# Designing a minibinder for an AbiEi antitoxin domain protein

The target is the AbiEi antitoxin C-terminal domain-containing protein from *Corynebacterium camporealensis*.

Target sequence: MKIVEATEMVLSLASQQWGMVTTAQAKSAGVTSLMLGRLQDKAILHRVRSGVYISTAVGWSAATEIRAQWLALEPKTMAVDRLTEIPSAVVSHESAAELHGIGDLETPRIRFTVPNRRQTRQPDVAFRTAQLTADDWMLIDSLPVTTPVRTLIDLARAGHEPDHLSDVVRDILHLRLATRAELSDVITDF

Starting binder: VRERRRMSDEAYEEFLKKMREKSREYQELRSRAGGSAGPEELTEFVREMLEEIIEFFIELEDEQ

In silico complex, binder last:
């Protein structure tokens, strides 16, 4: 495969996933790791995380690291094929709060909620095992993220301080991300 | 209008001061429970604090 064909293939795949492609996805399309290195040397791609590349045409945002790690969790599967009724991983806790723009929490780890226990050697990734219902998550720009209300519950159960939780509630109401009734239900269901 | 805004600012700062004190109480409670996810006492503390937080901001919104 020539470099021009590899470029077209990778950018076509990447256009479906925030401008990102995994090494495994590229390999399945006939683009080798050597070719990915050449695309990086030509400043067509940047490595975001191990095994994940982003097109240099795409701007870096707060969501970039979270999206890249979400792709890395199932590196052989295209993002669109991971959007099932019960996603294999949902962005949660502090990472979900960041994507919703609620609170001002430090995010030292990228956090996911998963249906079955999962371990990682990555020091900046953490998993919580829980069974989420369809009402517990939503899409933010095609990424599965816990709803603002579920994010509040998760942060409270994780032991976040009351003043930090106050910032989260304030922002949920200010940004109109949940109704008064939905927030009142938090108290009942807690 | 200006009076309502000033009163809300003062109430908000007093609320934040209260929440910082509650945060210290929470940390002390966690220490007595051995530092792990606490049993019923930790859960009840958090539930009561969420109720107070939610009610405060709903009332603040109603004043506007």
């Amino acid at each position: 495969m020539k470099i021009v064909e590899a470029t077209e293939m990778v950018l076509s795949l990447a256009s479906q996933q925030w401008g990102m492609v995994t090494t495994a996805q590229a390999k399945s399309a006939g683009v080798t790791s050597l070719m990915l290195g050449r695309l990086q040397d030509k400043a067509i791609l940047h490595r975001v995380r191990s095994g994940v590349y982003i097109s240099t045409a795409v701007g870096w945002s707060a969501a970039t690291e979270i999206r890249a790690q979400w792709l890395a969790l199932e590196p052989k599967t295209m993002a669109v094929d991971r959007l099932t009724e019960i996603p294999s991983a949902v962005v949660s806790h502090e990472s979900a709060a960041e994507l919703h723009g609620i609170g001002d929490l430090e995010t030292p780890r990228i956090r996911f909620t998963v249906p079955n226990r999962r371990q990682t050697r990555q020091p900046d990734v953490a998993f919580r095992t829980a069974q989420l219902t369809a009402d517990d998550w939503m899409l933010i720009d095609s990424l599965p993220v816990t709803t603002p209300v579920r994010t509040l519950i998760d942060l409270a159960r994780a032991g976040h301080e009351p003043d930090h939780l106050s910032d989260v509630v304030r922002d949920i109401l200010h940004l109109r991300l949940a109704t008064r009734a939905e927030l009142s239900d938090v108290i009942t269901d807690f | 209008v200006r009076e309502r805004r000033r009163m809300s600012d003062e109430a908000y700062e007093e609320f934040l001061k209260k929440m910082r004190e509650k945060s210290r109480e929470y940390q002390e409670l966690r220490s007595r429970a051995g530092g792990s996810a606490g049993p019923e006492e930790l859960t009840e503390f958090v539930r009561e604090m969420l109720e107070e937080i939610i009610e405060f901001f709903i009332e603040l919104e109603d004043e506007q």

Every structure and binding outcome here is a computed prediction, not a measurement.

## Trial 1: R20K, K22R, I53K, I54Y

Together, these binder mutations are predicted to weaken binding sharply. Binder I53 originally rests against target P162, L165, S166 and V169, and I54 against target V169, L183 and I187. The variant has no reliable modelled pose. Adding charge and bulk to this greasy patch seems a likelier cause than the conservative swaps near target P162 and D163. The starting design remains the baseline.

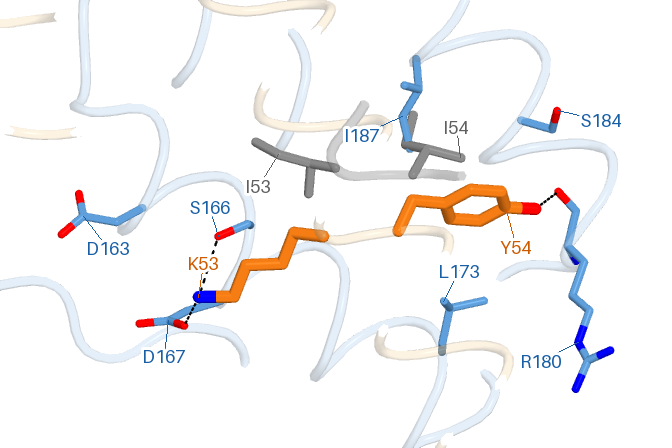
I54Y and I53K near target S166, L173 and I187, with old side chains gray, new ones orange and target residues blue. Only one of the repeated predictions is pictured each time, with dashes for its possible hydrogen bonds; the text goes by what most predictions agree on, which may be fewer bonds.

## Trial 2: I54V

When you put I54V into the binder, predicted affinity holds. The shorter valine keeps target V169 and I187 but loses L183, while binder L50 picks up target I187. A slightly smaller hydrophobic residue seems tolerated, but the baseline keeps isoleucine.

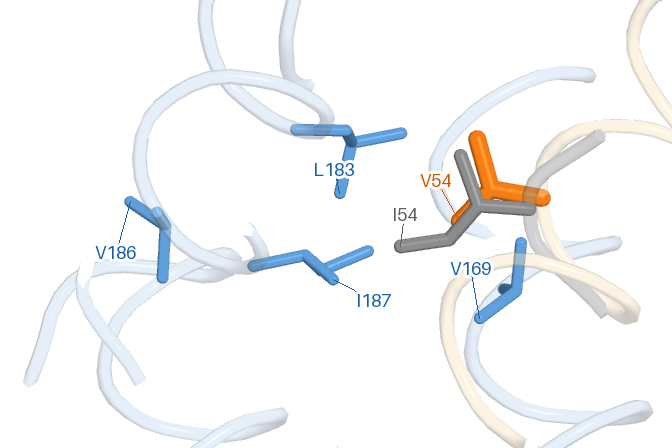
I54V beside target V169, L183, V186 and I187.

## Trial 3: R47K

The computed outcome of R47K is no real change in binding. Lysine, long and positive like arginine, still lies against target F190 and also reaches I187. The mutation is not kept.

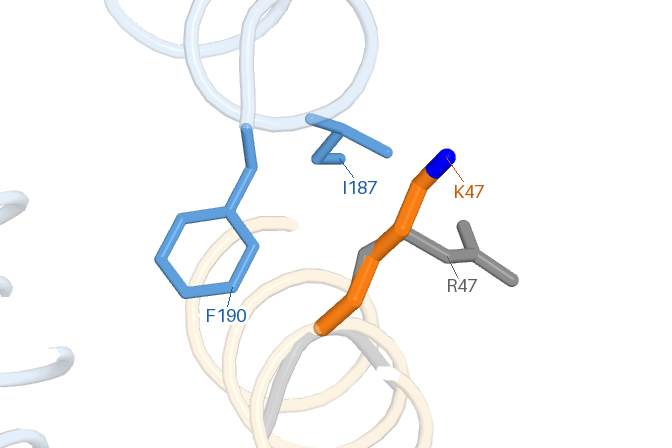
R47K beside target I187 and F190.

## Trial 4: F15L

With F15L, predicted binding stays put. Both side chains only graze target S166, so the interface hardly changes, and the baseline stands.

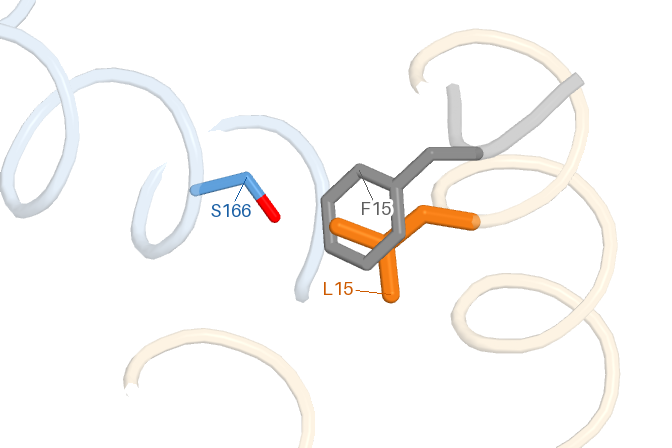
F15L near target S166.

## Trial 5: R20Q, E51D, I53R, F57Y

If this set is tested, it is expected to come out far behind the baseline. Binder F57 normally covers target S166, V169 and R170, E51 meets target I187, and R20 skims target D163. The variant cannot be placed with confidence. A charge at position 53 is again a suspect, though its effect is not isolated.

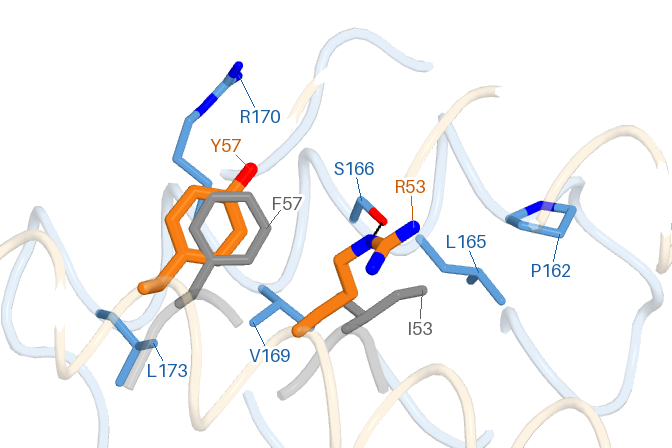
F57Y and I53R near target L165, S166, V169 and R170.

## Trial 6: F15T

F15T in the binder weakens predicted binding. Threonine loses only a faint touch on target S166, which explains little. Since leucine is tolerated, position 15 may need a sizeable, helix-friendly hydrophobic residue to support the binder's own fold.

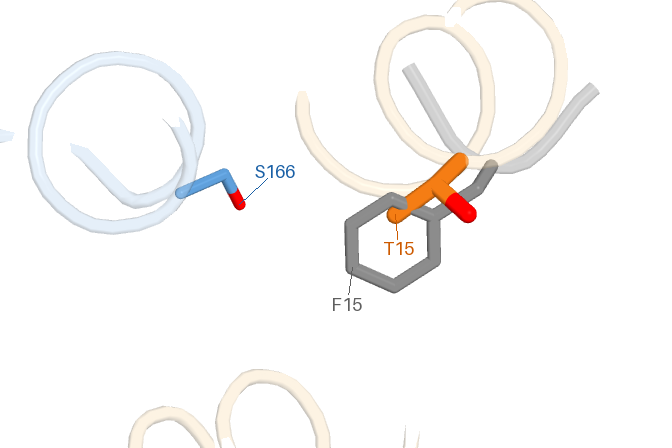
F15T near target S166.

## Trial 7: I53L

When you put I53L into the binder, modelled affinity falls. Leucine holds on to target L165 and S166 but lets go of P162 and V169. The two side chains are isomers, so shape appears to matter here as well as hydrophobicity.

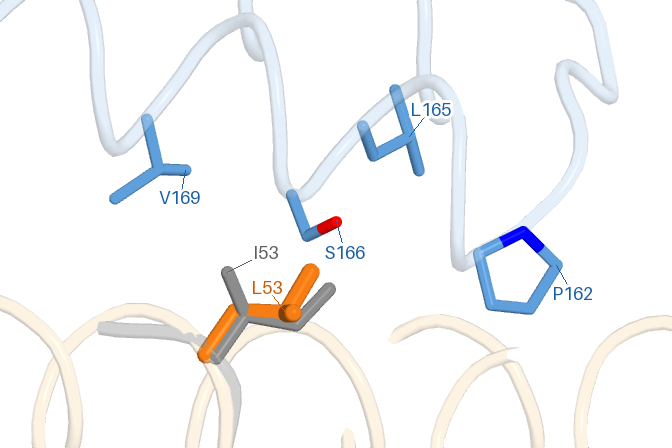
I53L among target P162, L165, S166 and V169.

## Trial 8: Y26H, I53M, I54R, I58L

The predicted outcome of these mutations is a large loss of binding. In the baseline, Y26 meets target G159 and I58 meets target R180, but no trustworthy pose shows what their replacements do. Swapping the central isoleucines for flexible methionine and charged arginine plausibly spoils the fit around target V169.

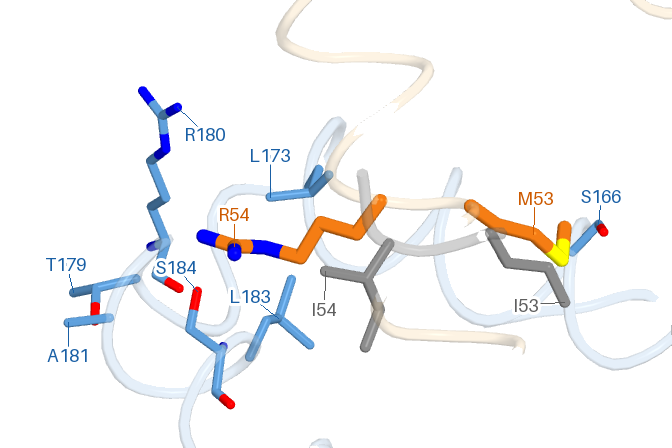
I54R and I53M, overlaid on the baseline pose, near target S166, R180 and L183.

## Trial 9: S23Y

With S23Y, predicted binding goes up substantially. Serine, on the binder's first helix, touches target E161 and P162. Tyrosine keeps both, adds H160 and hydrogen-bonds to the backbone of G159. Its ring probably fills space beside this target loop while carrying a hydroxyl farther than serine can. Although binder L50 loses target A156, this design becomes the baseline.

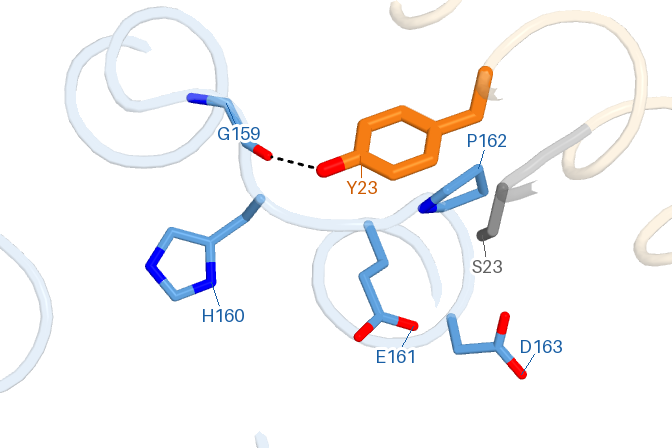
S23Y beside target G159, H160, E161 and P162.

## Trial 10: Y26F, L50F, E51R, F57R

If this combination is tested, it is expected to land well behind the baseline. Binder Y26 now only brushes target G159, whereas L50 nestles among target L152, I187 and F190. No dependable pose emerges. Phenylalanine may crowd that pocket, and R57 would bring a positive charge close to target R170.

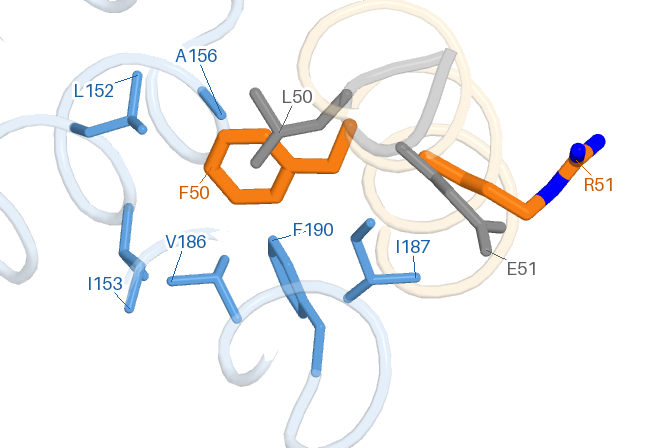
L50F and E51R near target L152, I187 and F190.

## Trial 11: Y23L, R30Q, I54K, I58L

These binder mutations greatly weaken modelled binding. L23 retains only target P162, giving up the loop hydrogen bond, and Q30 loses a faint contact with target G159. K54 hydrogen-bonds to target S184 but leaves V169 and V186, while L58 adds target L173. The lost loop contacts and hydrophobic packing probably outweigh the gains.

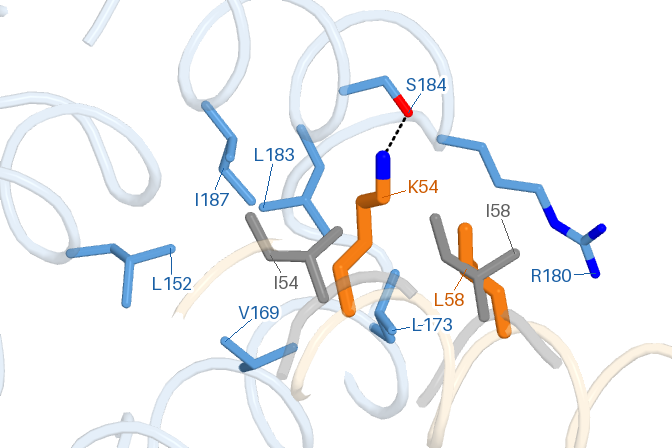
I54K and I58L near target L173, R180, L183 and S184.

## Trial 12: R47Y

When you put R47Y into the binder, predicted affinity drops. Tyrosine leaves target I187 and F190 to touch I153 and hydrogen-bond with R157. Binder T43, V46 and L50 all lose target F190 too, suggesting that the new bond cannot pay for the packing around that ring.

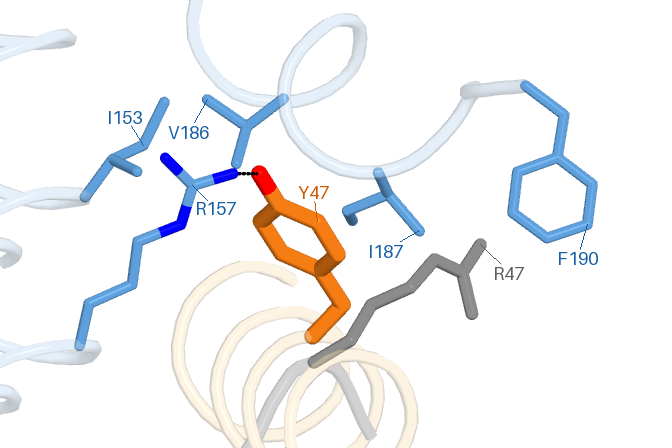
R47Y with target I153, R157, I187 and F190.

## Trial 13: T43Q

The computed outcome of T43Q is essentially unchanged binding. Threonine sits against target F190, while glutamine only skims R157 and F190, and binder R47 loses target I187. These contacts seem dispensable, and the baseline is unchanged.

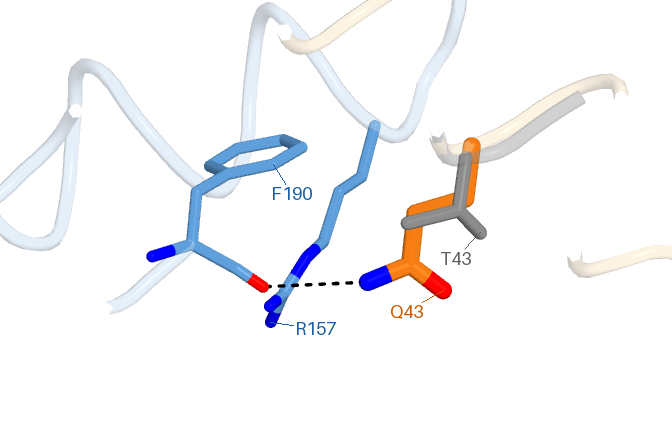
T43Q near target R157 and F190.

## Trial 14: L50A

With L50A, predicted binding goes down steeply. Alanine still meets target F190 but cannot reach L152 or I187. Binder I53 also loses target P162, and I54 loses target V186. Trimming leucine likely leaves a cavity and loosens the neighbouring packing.

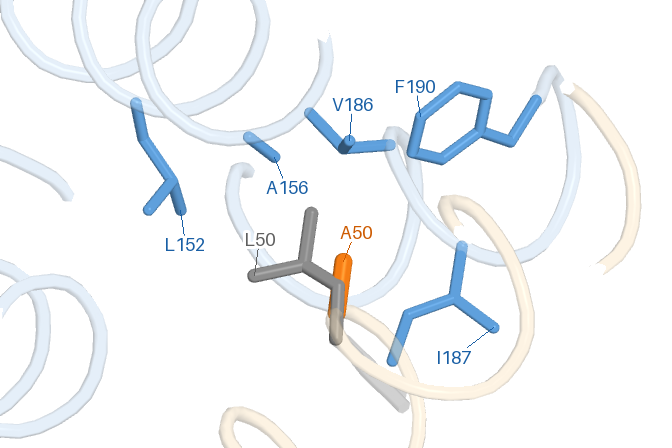
L50A among target L152, I187 and F190.

## Trial 15: L16K, R20F, R47L, I58W

If these mutations are tested, they are expected to trail the baseline by a wide margin. K16 gains a salt bridge to target D167, Y12 gains hydrogen bonds, and W58 stays on target R180. However, F20 forfeits the baseline's salt bridge to target D163, Y23 loses target H160, and T43 and V46 lose target F190. These losses may dominate, but no single mutation can be blamed.

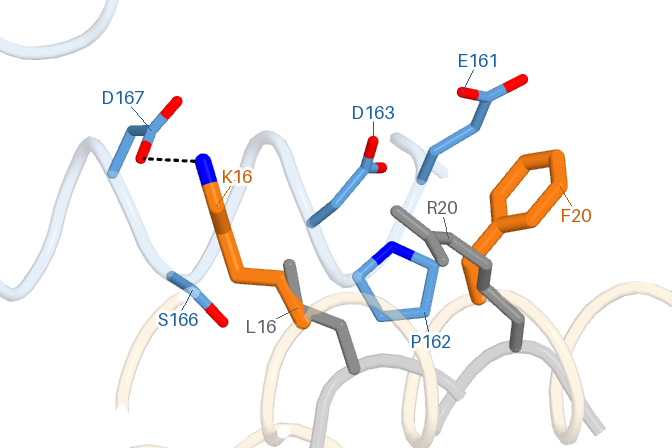
L16K and R20F near target D163, S166 and D167.

## Trial 16: L16M, E51S, F57M, E61H

Together, these binder mutations strengthen predicted binding. M16 extends leucine's contact with target D163 to P162 and S166. The others keep their target partners: I187 for S51, L173 for H61, and S166, V169 and R170 for M57.

Elsewhere, binder Y12 hydrogen-bonds to target S166, L50 regains target A156, I54 trades target V169 and I187 for L152, and I53 loses target V169. Flexible methionines may let the helices settle more comfortably, but the credit belongs to the group. All four join the baseline.

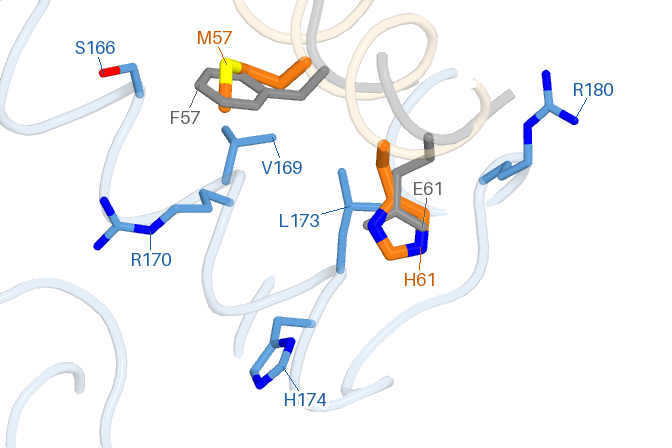
F57M and E61H beside target S166, V169, R170 and L173.

## Trial 17: L50P

When you put L50P into the binder, computed affinity falls. Proline keeps target A156 and F190 and exchanges L152 for L165. Despite new contacts farther along the helix, binder T43 and V46 come away from target F190. Proline lacks a backbone amide hydrogen and probably distorts the second helix, so leucine stays.

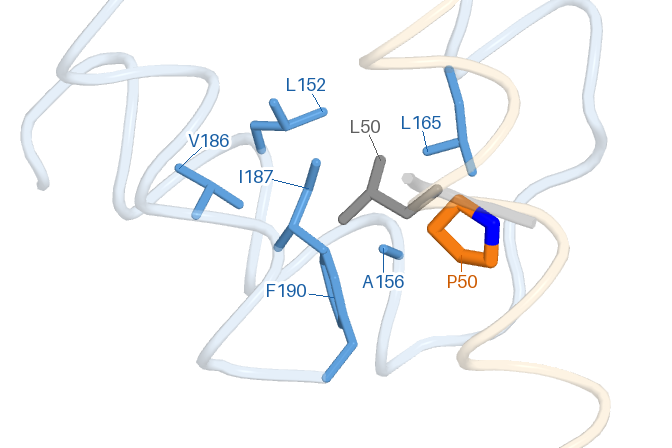
L50P among target L152, A156, L165 and F190.

## What this target wants from a binder

The best design comes from trial 16 and carries L16M, S23Y, E51S, F57M and E61H. It has a confidently modelled interface and is predicted to bind far better than the start.

Final binder: VRERRRMSDEAYEEFMKKMREKYREYQELRSRAGGSAGPEELTEFVREMLSEIIEFMIELHDEQ

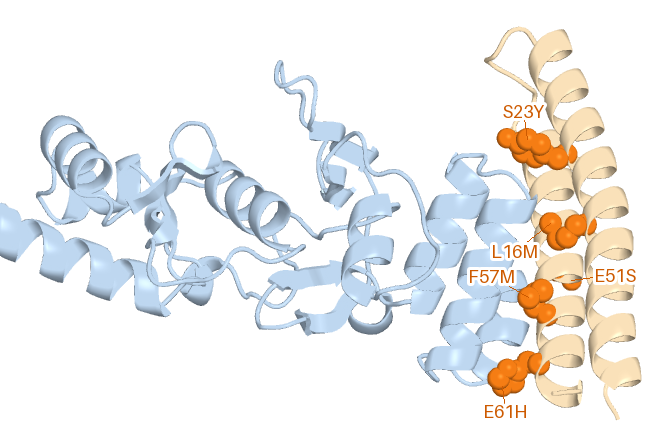
The final complex, with the target pale blue, the binder pale orange and mutated side chains as orange spheres.

The predictions favor a closely fitted hydrophobic face on the binder's second helix: leucine at 50 against target L152, A156 and F190, isoleucine at 53 against target P162 and L165, and a branched hydrophobic residue at 54. Arginine or lysine suits position 47, beside target F190.

On the first helix, they favor tyrosine at 23, reaching the target loop at G159, and phenylalanine or leucine at 15. Methionines at 16 and 57 are favored as a package with S51 and H61. Salt bridges from binder R20 to target D163 and from binder D62 to target R180 flank the core, though neither is tested alone.

The predictions argue against shrinking L50 or replacing it with proline, reshaping I53, and pulling the second helix away from target F190. Every combination that puts a positive charge at 53 or 54 also fares far worse, and a new hydrogen bond is no guarantee of improvement when it costs hydrophobic packing.